# Mutating a nanobody against a HicB-like antitoxin

The target is a HicB-like antitoxin domain-containing protein from Hyphomicrobiales.

Target sequence: MKHFVGIVEKEPGSLWSIWFPDCPGCTTAAEDFETAVGQAKDALRLWVDAAADDGGAVILPRTLDQLRTDPAVLEALAQGHAAILVPLIQESGRSVRANISLDAGLLQSIDMAAKARGLTRSAFLASAAREKILAEV

Starting nanobody, numbered sequentially along the chain: EVQLVESGGGLVQPGGSLRLSCTASGMNLRKVTSGWYRQAPGNQRELAATINILGITKYADSVKGRFTISRDKNTVYLQMNSLKPEDTAVYYCHLEEPLGPTTRDEYWGQGTQVTVSS

Here is the predicted structure of the unmutated complex.
């Protein structure tokens, strides 16, 4: 599993922001740190998927040791900002049909939760599965 | 080279609708934050709407509920409904590509005029 270095910034009175030195334009911001990190995981995946659709070169993430020679990263670290490792789960980018059997009550709860979040059943299930995979410890 | 071309502006009566389009070349809009700013005569340029990589949108209070931003790989759209004379301005397409904590590339279109008048 690839990991990308994310730079975490927090100014007084502002949001928590995360940007990726190896993914120009890939940024997120949120009111609390855990939300910002969660959004960064999703933003990273979407950014990498978009780069692959462009037919560009494989994105090879630099280590923090390598990034310490990057002027923007040096400046951020000198300002007291933090570096974190953000894991990437790469997907094939295509949907396939799958049939599953679930308890009827559970499925009803899934559909209610998905609707409350503005998601389809499939989108909700994919999101939950991704979270479970990343949380396996 | 990044180039932005706006279209869809024009003259419309109060209560009417317009759909602005901004076609980007040299940039995949799913890799950046994009949006629309506007500038009325005598005023500073102000944010109207943005959409980030996650699809999370942000709107100025003055347009919230009336404007909807969306995008695909090549084009960012602004659907403007229930237009008011106060919405009269030049609307600018904007892309933001952060390069570091204080450094970013910004790209601006040439602007498209929207006029809301009886």
């Amino acid at each position: 599993m690839k990991h990308f270095v994310g730079i975490v910034e927090k100014e007084p009175g502002s949001l928590w922001s995360i940007w990726f030195p190896d993914c120009p334009g890939c940024t997120t911001a949120a009111e609390d740190f855990e939300t910002a990190v969660g959004q960064a995981k999703d933003a990273l995946r979407l950014w990498v998927d978009a780069a692959a659709d462009d037919g560009g070169a494989v994105i090879l993430p630099r280590t923090l040791d390598q990034l310490r020679t990057d002027p923007a990263v040096l400046e951020a670290l000198a300002q007291g900002h933090a570096a974190i490792l953000v894991p990437l789960i790469q997907e094939s980018g295509r949907s396939v049909r799958a049939n599953i059997s679930l308890d009827a009550g559970l499925l009803q709860s899934i559909d209610m939760a998905a609707k409350a979040r503005g998601l389809t059943r499939s989108a909700f299930l994919a999101s939950a599965a991704r979270e479970k995979i990343l949380a396996e410890v | 080279e990044v180039q932005l071309v706006e279209s869809g502006g024009g003259l419309v009566q109060p209560g009417g609708s317009l759909r602005l389009s901004c076609t980007a070349s040299g940039m995949n809009l799913r890799k950046v934050t994009s949006g629309w700013y506007r500038q009325a005569p005598g005023n500073q340029r102000e944010l109207a709407a943005t959409i980030n990589i996650l699809g999370i949108t942000k709107y100025a209070d003055s347009v919230k509920g009336r404007f909807t931003i969306s995008r695909d790989k090549n084009t960012v759209y602004l659907q403007m409904n229930s237009l008011k004379p106060e919405d009269t301005a030049v609307y600018y397409c904007h892309l933001e590509e952060p390069l570091g904590p204080t450094t970013r590339d910004e790209y601006w279109g040439q602007g498209t005029q929207v006029t809301v008048s009886s």

All structures and binding effects here are computed estimates that only experiments could confirm.

## K58E, P98R and G100T

With K58E, P98R and G100T, the binder is expected to bind more tightly. In CDR3, Pro98 lies against the target's Gly25 and Thr27. Arg98 keeps the Thr27 contact and forms a backbone-to-backbone hydrogen bond with Gly25. Gly100 only grazes the target's Trp19 and Ala72, whereas Thr100 has a branched side chain to rest against Trp19.

The binder's Leu99 also reaches target Pro24, and its Pro101 trades target Glu75 and Ala76 for Glu9, although binder Ile53 loses target Cys26. Position 58 in CDR2 makes no lasting contact as either residue. A better-seated CDR3 is a plausible cause, but no mutation is tested alone. All three are carried forward.

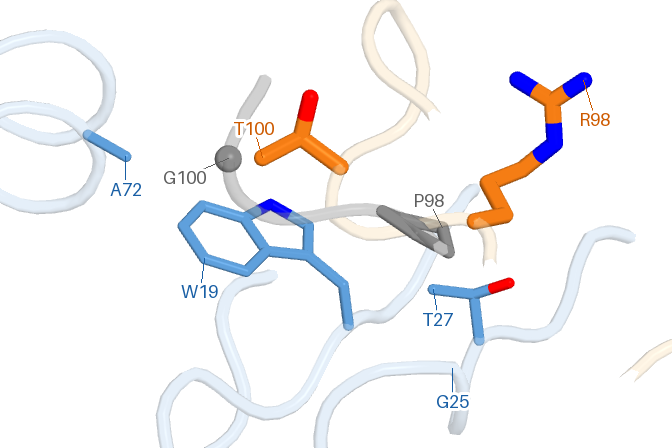
P98R and G100T with target Trp19, Gly25, Thr27 and Ala72, showing old side chains in gray, new ones in orange and target residues in blue. These views use one predicted model apiece and draw its polar contacts as dashes; the text follows the consensus of the predictions, so the two can differ.

## N28S, R98W and L99I

The predicted effect of N28S, R98W and L99I is weaker binding. In CDR1, Asn28 hydrogen bonds to the target's Asp54 and the backbone of its Ala50, and the shorter Ser28 hardly reaches either. In CDR3, Ile99 has only glancing contacts where Leu99 sits against target Pro24. Trp98 adds a backbone hydrogen bond to target Thr27, and binder Arg30 gains a salt bridge with target Asp53, but these apparently do not compensate. The mutant is set aside.

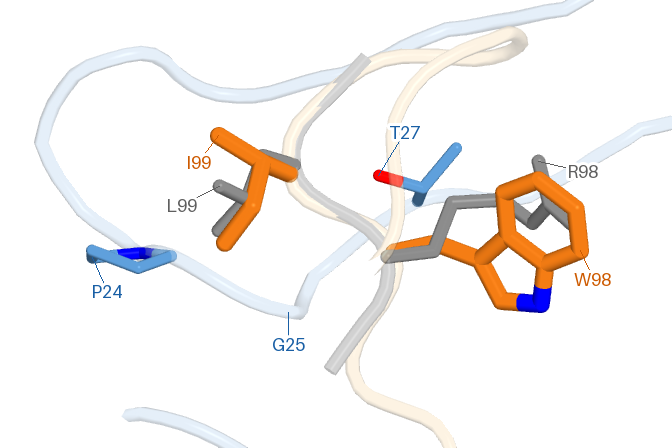
R98W and L99I with target Pro24, Gly25 and Thr27.

## I53W, L54F and R98F

The model estimates that I53W, L54F and R98F greatly diminish binding, and it cannot place the mutant reliably. In the best design so far, CDR2 lies along a target helix, with Ile53 against Leu46 and Leu54 against Gln39, Asp42 and Ala43. Aromatic rings may be too bulky there, though the CDR3 mutation could also contribute. None is kept.

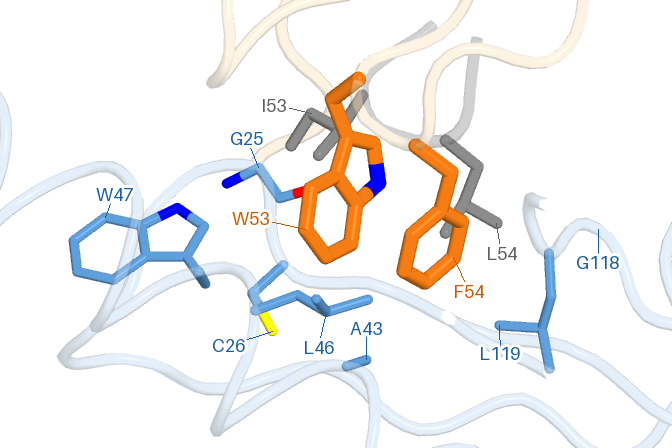
L54F and I53W with target residues including Cys26, Ala43, Leu46 and Trp47.

## R30M, R98S and L99I

R30M, R98S and L99I versus the best design so far: predicted to be about equivalent. Met30 in CDR1 skims target Ala50, just as Arg30 does. Ser98 gives up the packing against target Thr27 but keeps the Gly25 backbone bond and hydrogen bonds to Thr27 through its own backbone. This time Ile99 holds the contact with target Pro24. The result suggests that backbone interactions supply much of what position 98 contributes. The mutations are not adopted.

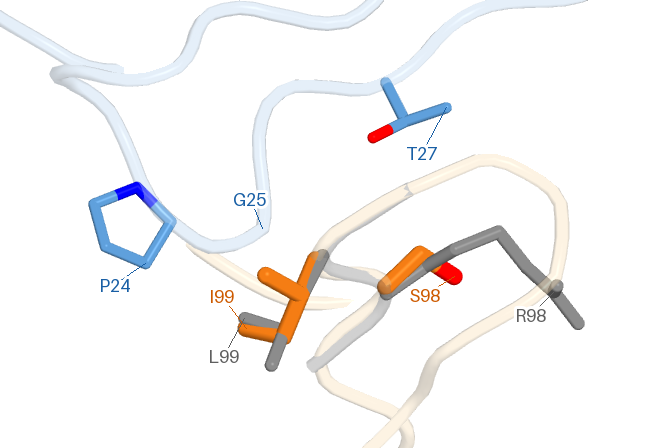
R98S and L99I with target Pro24, Gly25 and Thr27.

## L54F and T100S

With L54F and T100S, the binder is expected to bind far less tightly, and no dependable complex emerges. Phe54 again puts a rigid ring where leucine fits against the target helix. Ser100 lacks the methyl group that probably helps threonine sit against target Trp19. Either could be responsible, and both are dropped.

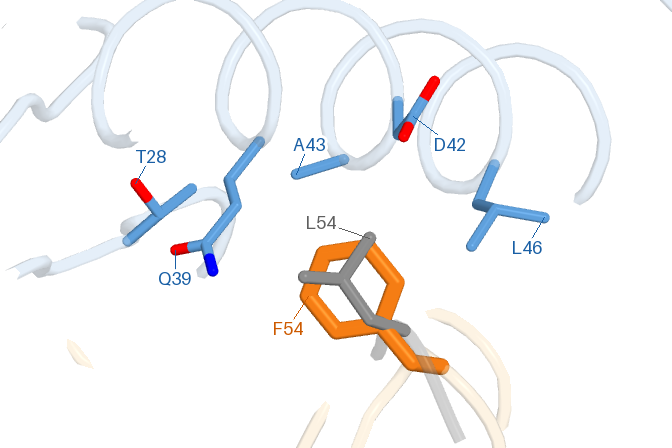
L54F with target Thr28, Gln39, Asp42, Ala43 and Leu46.

## N28Q and P101V

N28Q with P101V is predicted to leave binding about the same. Gln28 still touches target Asp54 but loses asparagine's hydrogen bonds. In CDR3, Pro101 lies against the target's Glu9, Ser17 and Trp19, of which Val101 keeps only Glu9. Binder Ile53 regains target Cys26, which may offset the losses. The hydrogen bonds at position 28 therefore seem dispensable here, but the mutant is not taken forward.

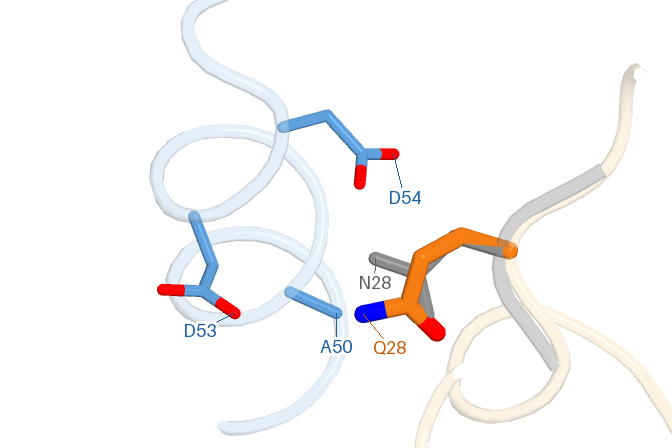
N28Q with target Ala50, Asp53 and Asp54.

## N28S and R98Y

The model estimates that N28S and R98Y sharply diminish binding. Ser28 again falls short of the target's Ala50 and Asp54, and binder Leu99 loses target Pro24. Tyr98 keeps its contacts with target Gly25 and Thr27 and adds a backbone hydrogen bond to Thr27, while binder Arg30 pairs with target Asp53. This closely resembles the earlier mutant with Ser28 and Trp98, and the contacts do not explain why the predicted drop is larger. Neither mutation is kept.

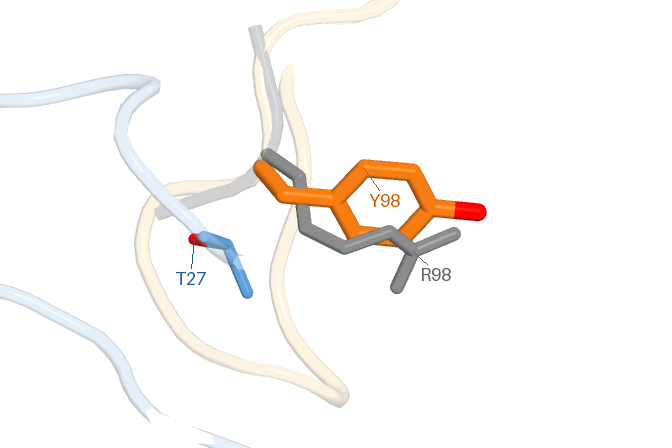
R98Y with target Thr27.

## L29A and E97M

L29A and E97M versus the best design so far: predicted to be stronger. Position 29 in CDR1 has no persistent contact as leucine or alanine. In CDR3, Glu97 and Met97 both lie against target Pro24, but methionine offers the nonpolar ring a better partner than a carboxylate does. That may explain the gain, although Ala29 could act through loop shape. Binder Arg98 loses its backbone bond with target Gly25 and now hydrogen bonds to Thr27. Both mutations are carried forward.

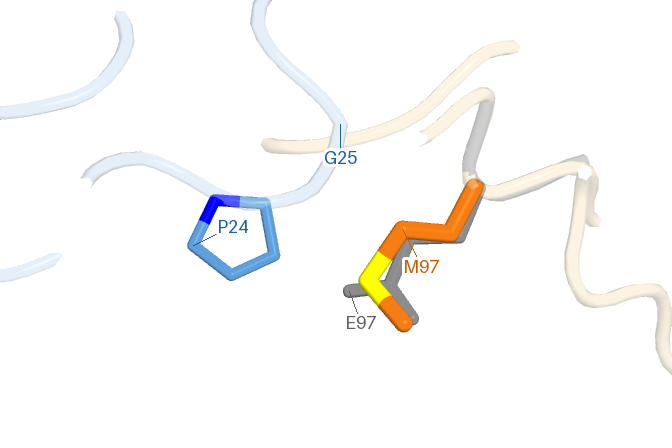
E97M with target Pro24 and Gly25.

## L54Y, R98Y and P101W

With L54Y, R98Y and P101W, the binder is expected to bind much less tightly, and its position on the target becomes uncertain. Large rings replace Leu54 on the target helix, Arg98 at target Thr27 and Pro101 beside target Trp19. Crowding is a reasonable guess, since aromatics at 54 and 98 have already appeared in poorer mutants, but the effects cannot be separated. All are discarded.

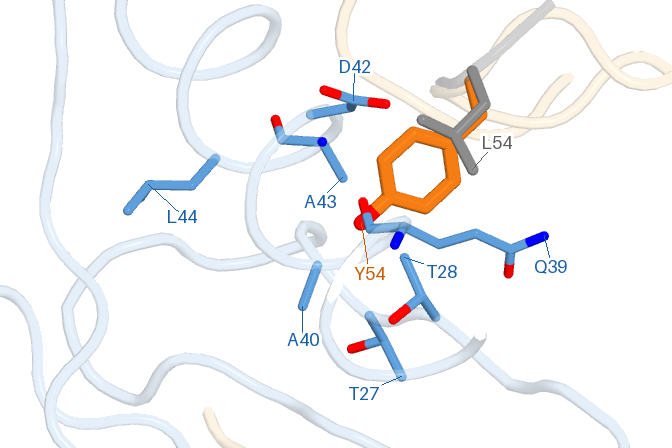
L54Y, overlaid on the earlier design's pose, with target residues including Gln39, Asp42 and Ala43.

## S34V and M97R

The computed effect of S34V and M97R is binding that is neither stronger nor weaker. Position 34 in CDR1 stays out of steady contact. Arg97 keeps target Pro24 and adds Gly25, so a long side chain may serve here even with a positive tip.

Elsewhere, binder Arg30 gains a salt bridge with target Asp53, while framework Lys73 loses its salt bridge with target Asp54 and its hydrogen bond to the Asp53 backbone. Binder Ile53 shifts from target Ala43 to Leu46. These trades appear to cancel, and the best design so far stands.

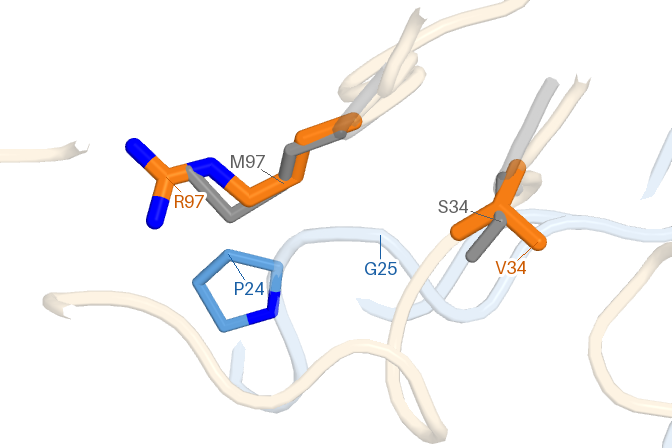
M97R and S34V with target Pro24 and Gly25.

## R30K, T33I and D105N

The model estimates that R30K, T33I and D105N boost binding. In CDR1, Lys30 only brushes target Ala50, as Arg30 does. Neither position 33 in CDR1 nor position 105 in CDR3 holds a contact before or after, so the contacts do not account for the gain. An indirect effect on loop shape or charge is possible. All three are carried forward.

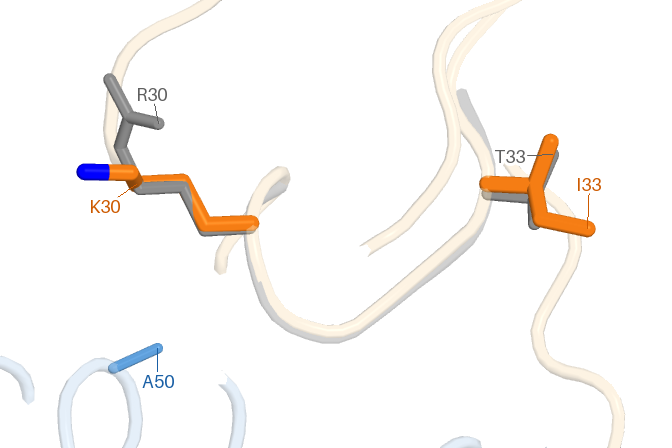
R30K and T33I with target Ala50.

## I53D, I56L and M97L

I53D, I56L and M97L versus the best design so far: predicted to be far weaker, with no trustworthy binding geometry. Ile53 rests on target Ala43, and aspartate would bring a charge, costly to strip of water, onto that nonpolar patch. This makes it the leading suspect. Ile56 in CDR2 only grazes target Gln39, and Leu97 preserves the hydrophobic character beside target Pro24, though neither mutation can be cleared. The mutant is dropped.

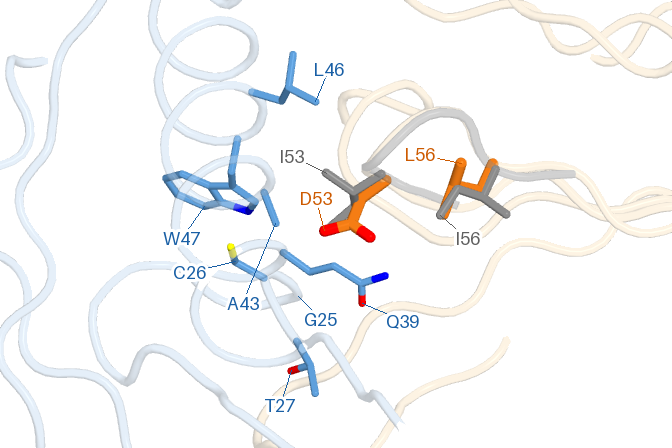
I53D and I56L, overlaid on the earlier design's pose, with target residues including Gln39, Ala43, Leu46 and Trp47.

## K31R and T100S

With K31R and T100S, the binder is expected to bind far less tightly. In CDR1, Lys31 lays its hydrocarbon stem across the target's Trp47, Ala50 and Ala51 and forms a salt bridge with Asp54. Arg31 preserves all of this and adds a backbone hydrogen bond to Trp47. Ser100, however, leaves target Trp19 for Ala72. That is the visible loss, and it fits the earlier Ser100 mutant, but a cost from arginine remains possible. Neither is retained.

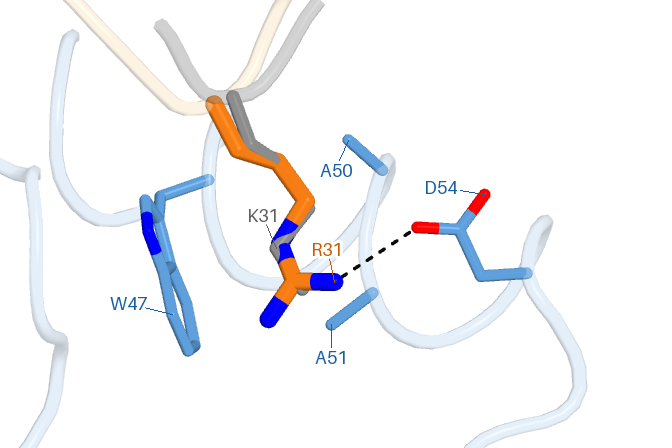
K31R with target Trp47, Ala50, Ala51 and Asp54.

## N28D and R98P

N28D with R98P is predicted to make binding much weaker. Asp28 loses asparagine's hydrogen bonds and places a negative charge beside target Asp54, and binder Lys73 loses its packing against that same residue. Pro98 still touches target Thr27 but exchanges the hydrogen bond there for a backbone bond with Gly25. Because Gln28 is tolerated without hydrogen bonds, charge repulsion is a more convincing explanation than their loss. The return to proline may add to the cost. Both are rejected.

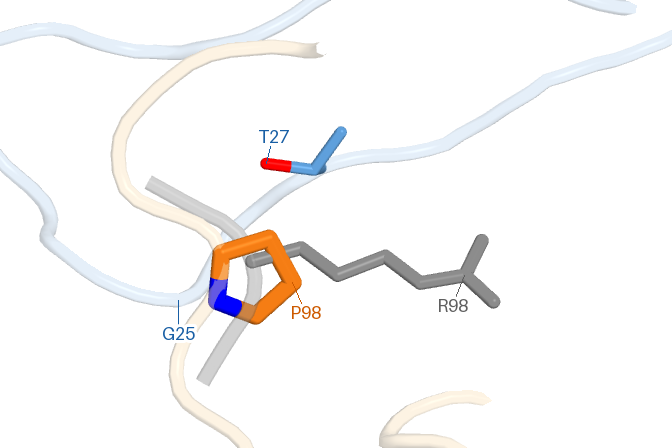
R98P with target Gly25 and Thr27.

## K30F, R98Y and T100A

The model estimates that K30F, R98Y and T100A severely diminish binding, and it finds no convincing arrangement for the complex. Phe30 replaces a lysine that hardly meets target Ala50. Tyr98 again introduces a ring at target Thr27, and Ala100 offers less surface to target Trp19 than threonine does. Both CDR3 mutations echo earlier setbacks, so little can be concluded about Phe30. None is carried forward.

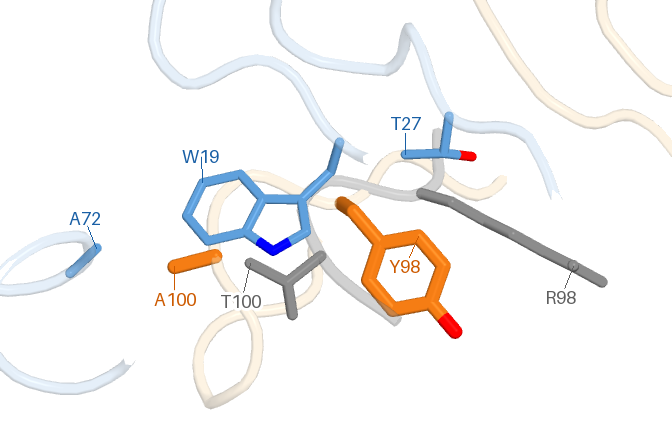
R98Y and T100A with target Trp19, Thr27 and Ala72.

## K31R and R98G

K31R and R98G versus the best design so far: predicted to be far weaker, with the docking left unresolved. Glycine removes the side chain that lies against target Thr27 and may make CDR3 too flexible. Arg31 now appears in a second poor mutant, this time with Thr100 intact. Positive charge alone may therefore be insufficient at position 31, although Gly98 prevents a firm conclusion. Both are set aside.

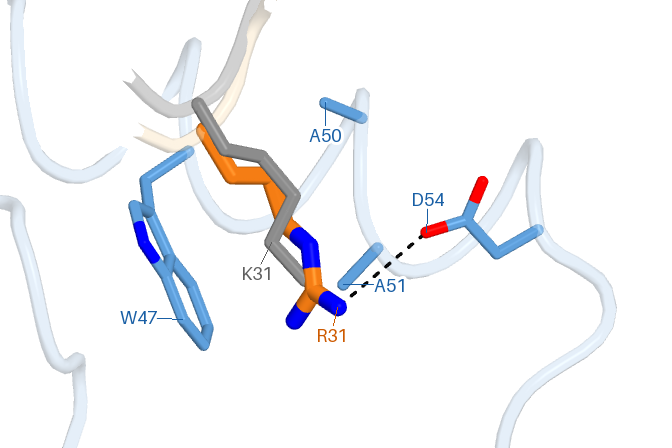
K31R with target Trp47, Ala50, Ala51 and Asp54.

## K31L and R98Q

With K31L and R98Q, the binder is expected to bind much less tightly. Gln98 reproduces arginine's packing and backbone hydrogen bond with target Thr27. Leu31 still covers the target's Trp47, Ala50 and Ala51 but cannot form a salt bridge with Asp54. That missing ion pair is the likeliest cause, though the mutant also loses a positive charge at position 98. It is not kept.

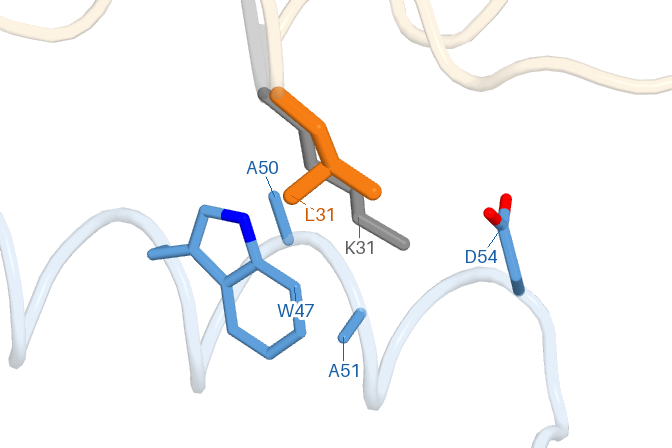
K31L with target Trp47, Ala50, Ala51 and Asp54.

## K30Y, K31N and L99V

The predicted effect of K30Y, K31N and L99V is far weaker binding, and the modelled placement is unreliable. Asn31 has neither lysine's long stem for target Trp47 nor its charge for Asp54. Val99 shortens the side chain that meets target Pro24, and Tyr30 adds bulk near target Ala50. Losing Lys31 fits the earlier pattern, but the blame may be shared. The best design so far is unchanged.

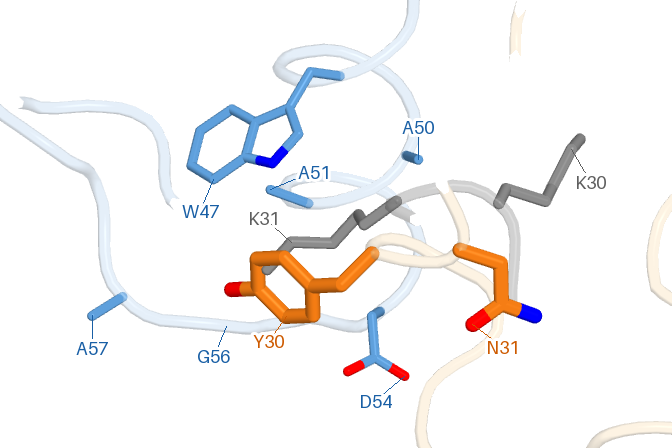
K31N and K30Y with target residues including Trp47, Ala50, Ala51 and Asp54.

## The final design

The best design overall carries L29A, R30K, T33I, K58E, E97M, P98R, G100T and D105N. It is predicted to bind far better than the starting nanobody, with a confidently modelled interface.

Final sequence: EVQLVESGGGLVQPGGSLRLSCTASGMNAKKVISGWYRQAPGNQRELAATINILGITEYADSVKGRFTISRDKNTVYLQMNSLKPEDTAVYYCHLEMRLTPTTRNEYWGQGTQVTVSS

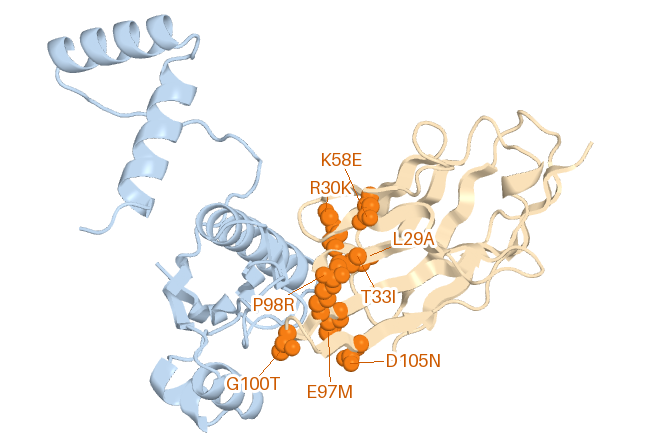
The final complex, with the target in pale blue, the binder in pale orange and side chains that differ from the start as orange spheres.

## What this target wants from a binder

Since every mutant combines mutations, these preferences are inferred from patterns. Around the target's helical Trp47, Ala50, Ala51 and Asp54, the predictions favor Lys31, which combines a slim nonpolar stem with a positive tip. Every mutant replacing it fares far worse, even with arginine. Framework Lys73 also pairs with Asp54, and position 28 suits a neutral amide, asparagine or glutamine, over serine or aspartate.

Along the target's Gln39, Asp42 and Ala43, the predictions favor the aliphatic Ile53 and Leu54. Avoid aromatics at either position and a negative charge at 53.

In CDR3, they favor methionine or arginine at 97 and leucine, or possibly isoleucine, at 99, all against target Pro24. Position 98 meets target Gly25 and Thr27 largely through backbone hydrogen bonds and does best with arginine or serine, while aromatics there appear only in poorer mutants. Target Trp19 calls for Thr100 over smaller residues. Beside it, Pro101 covers the target's Glu9, Ser17 and Trp19, with valine a tolerated alternative.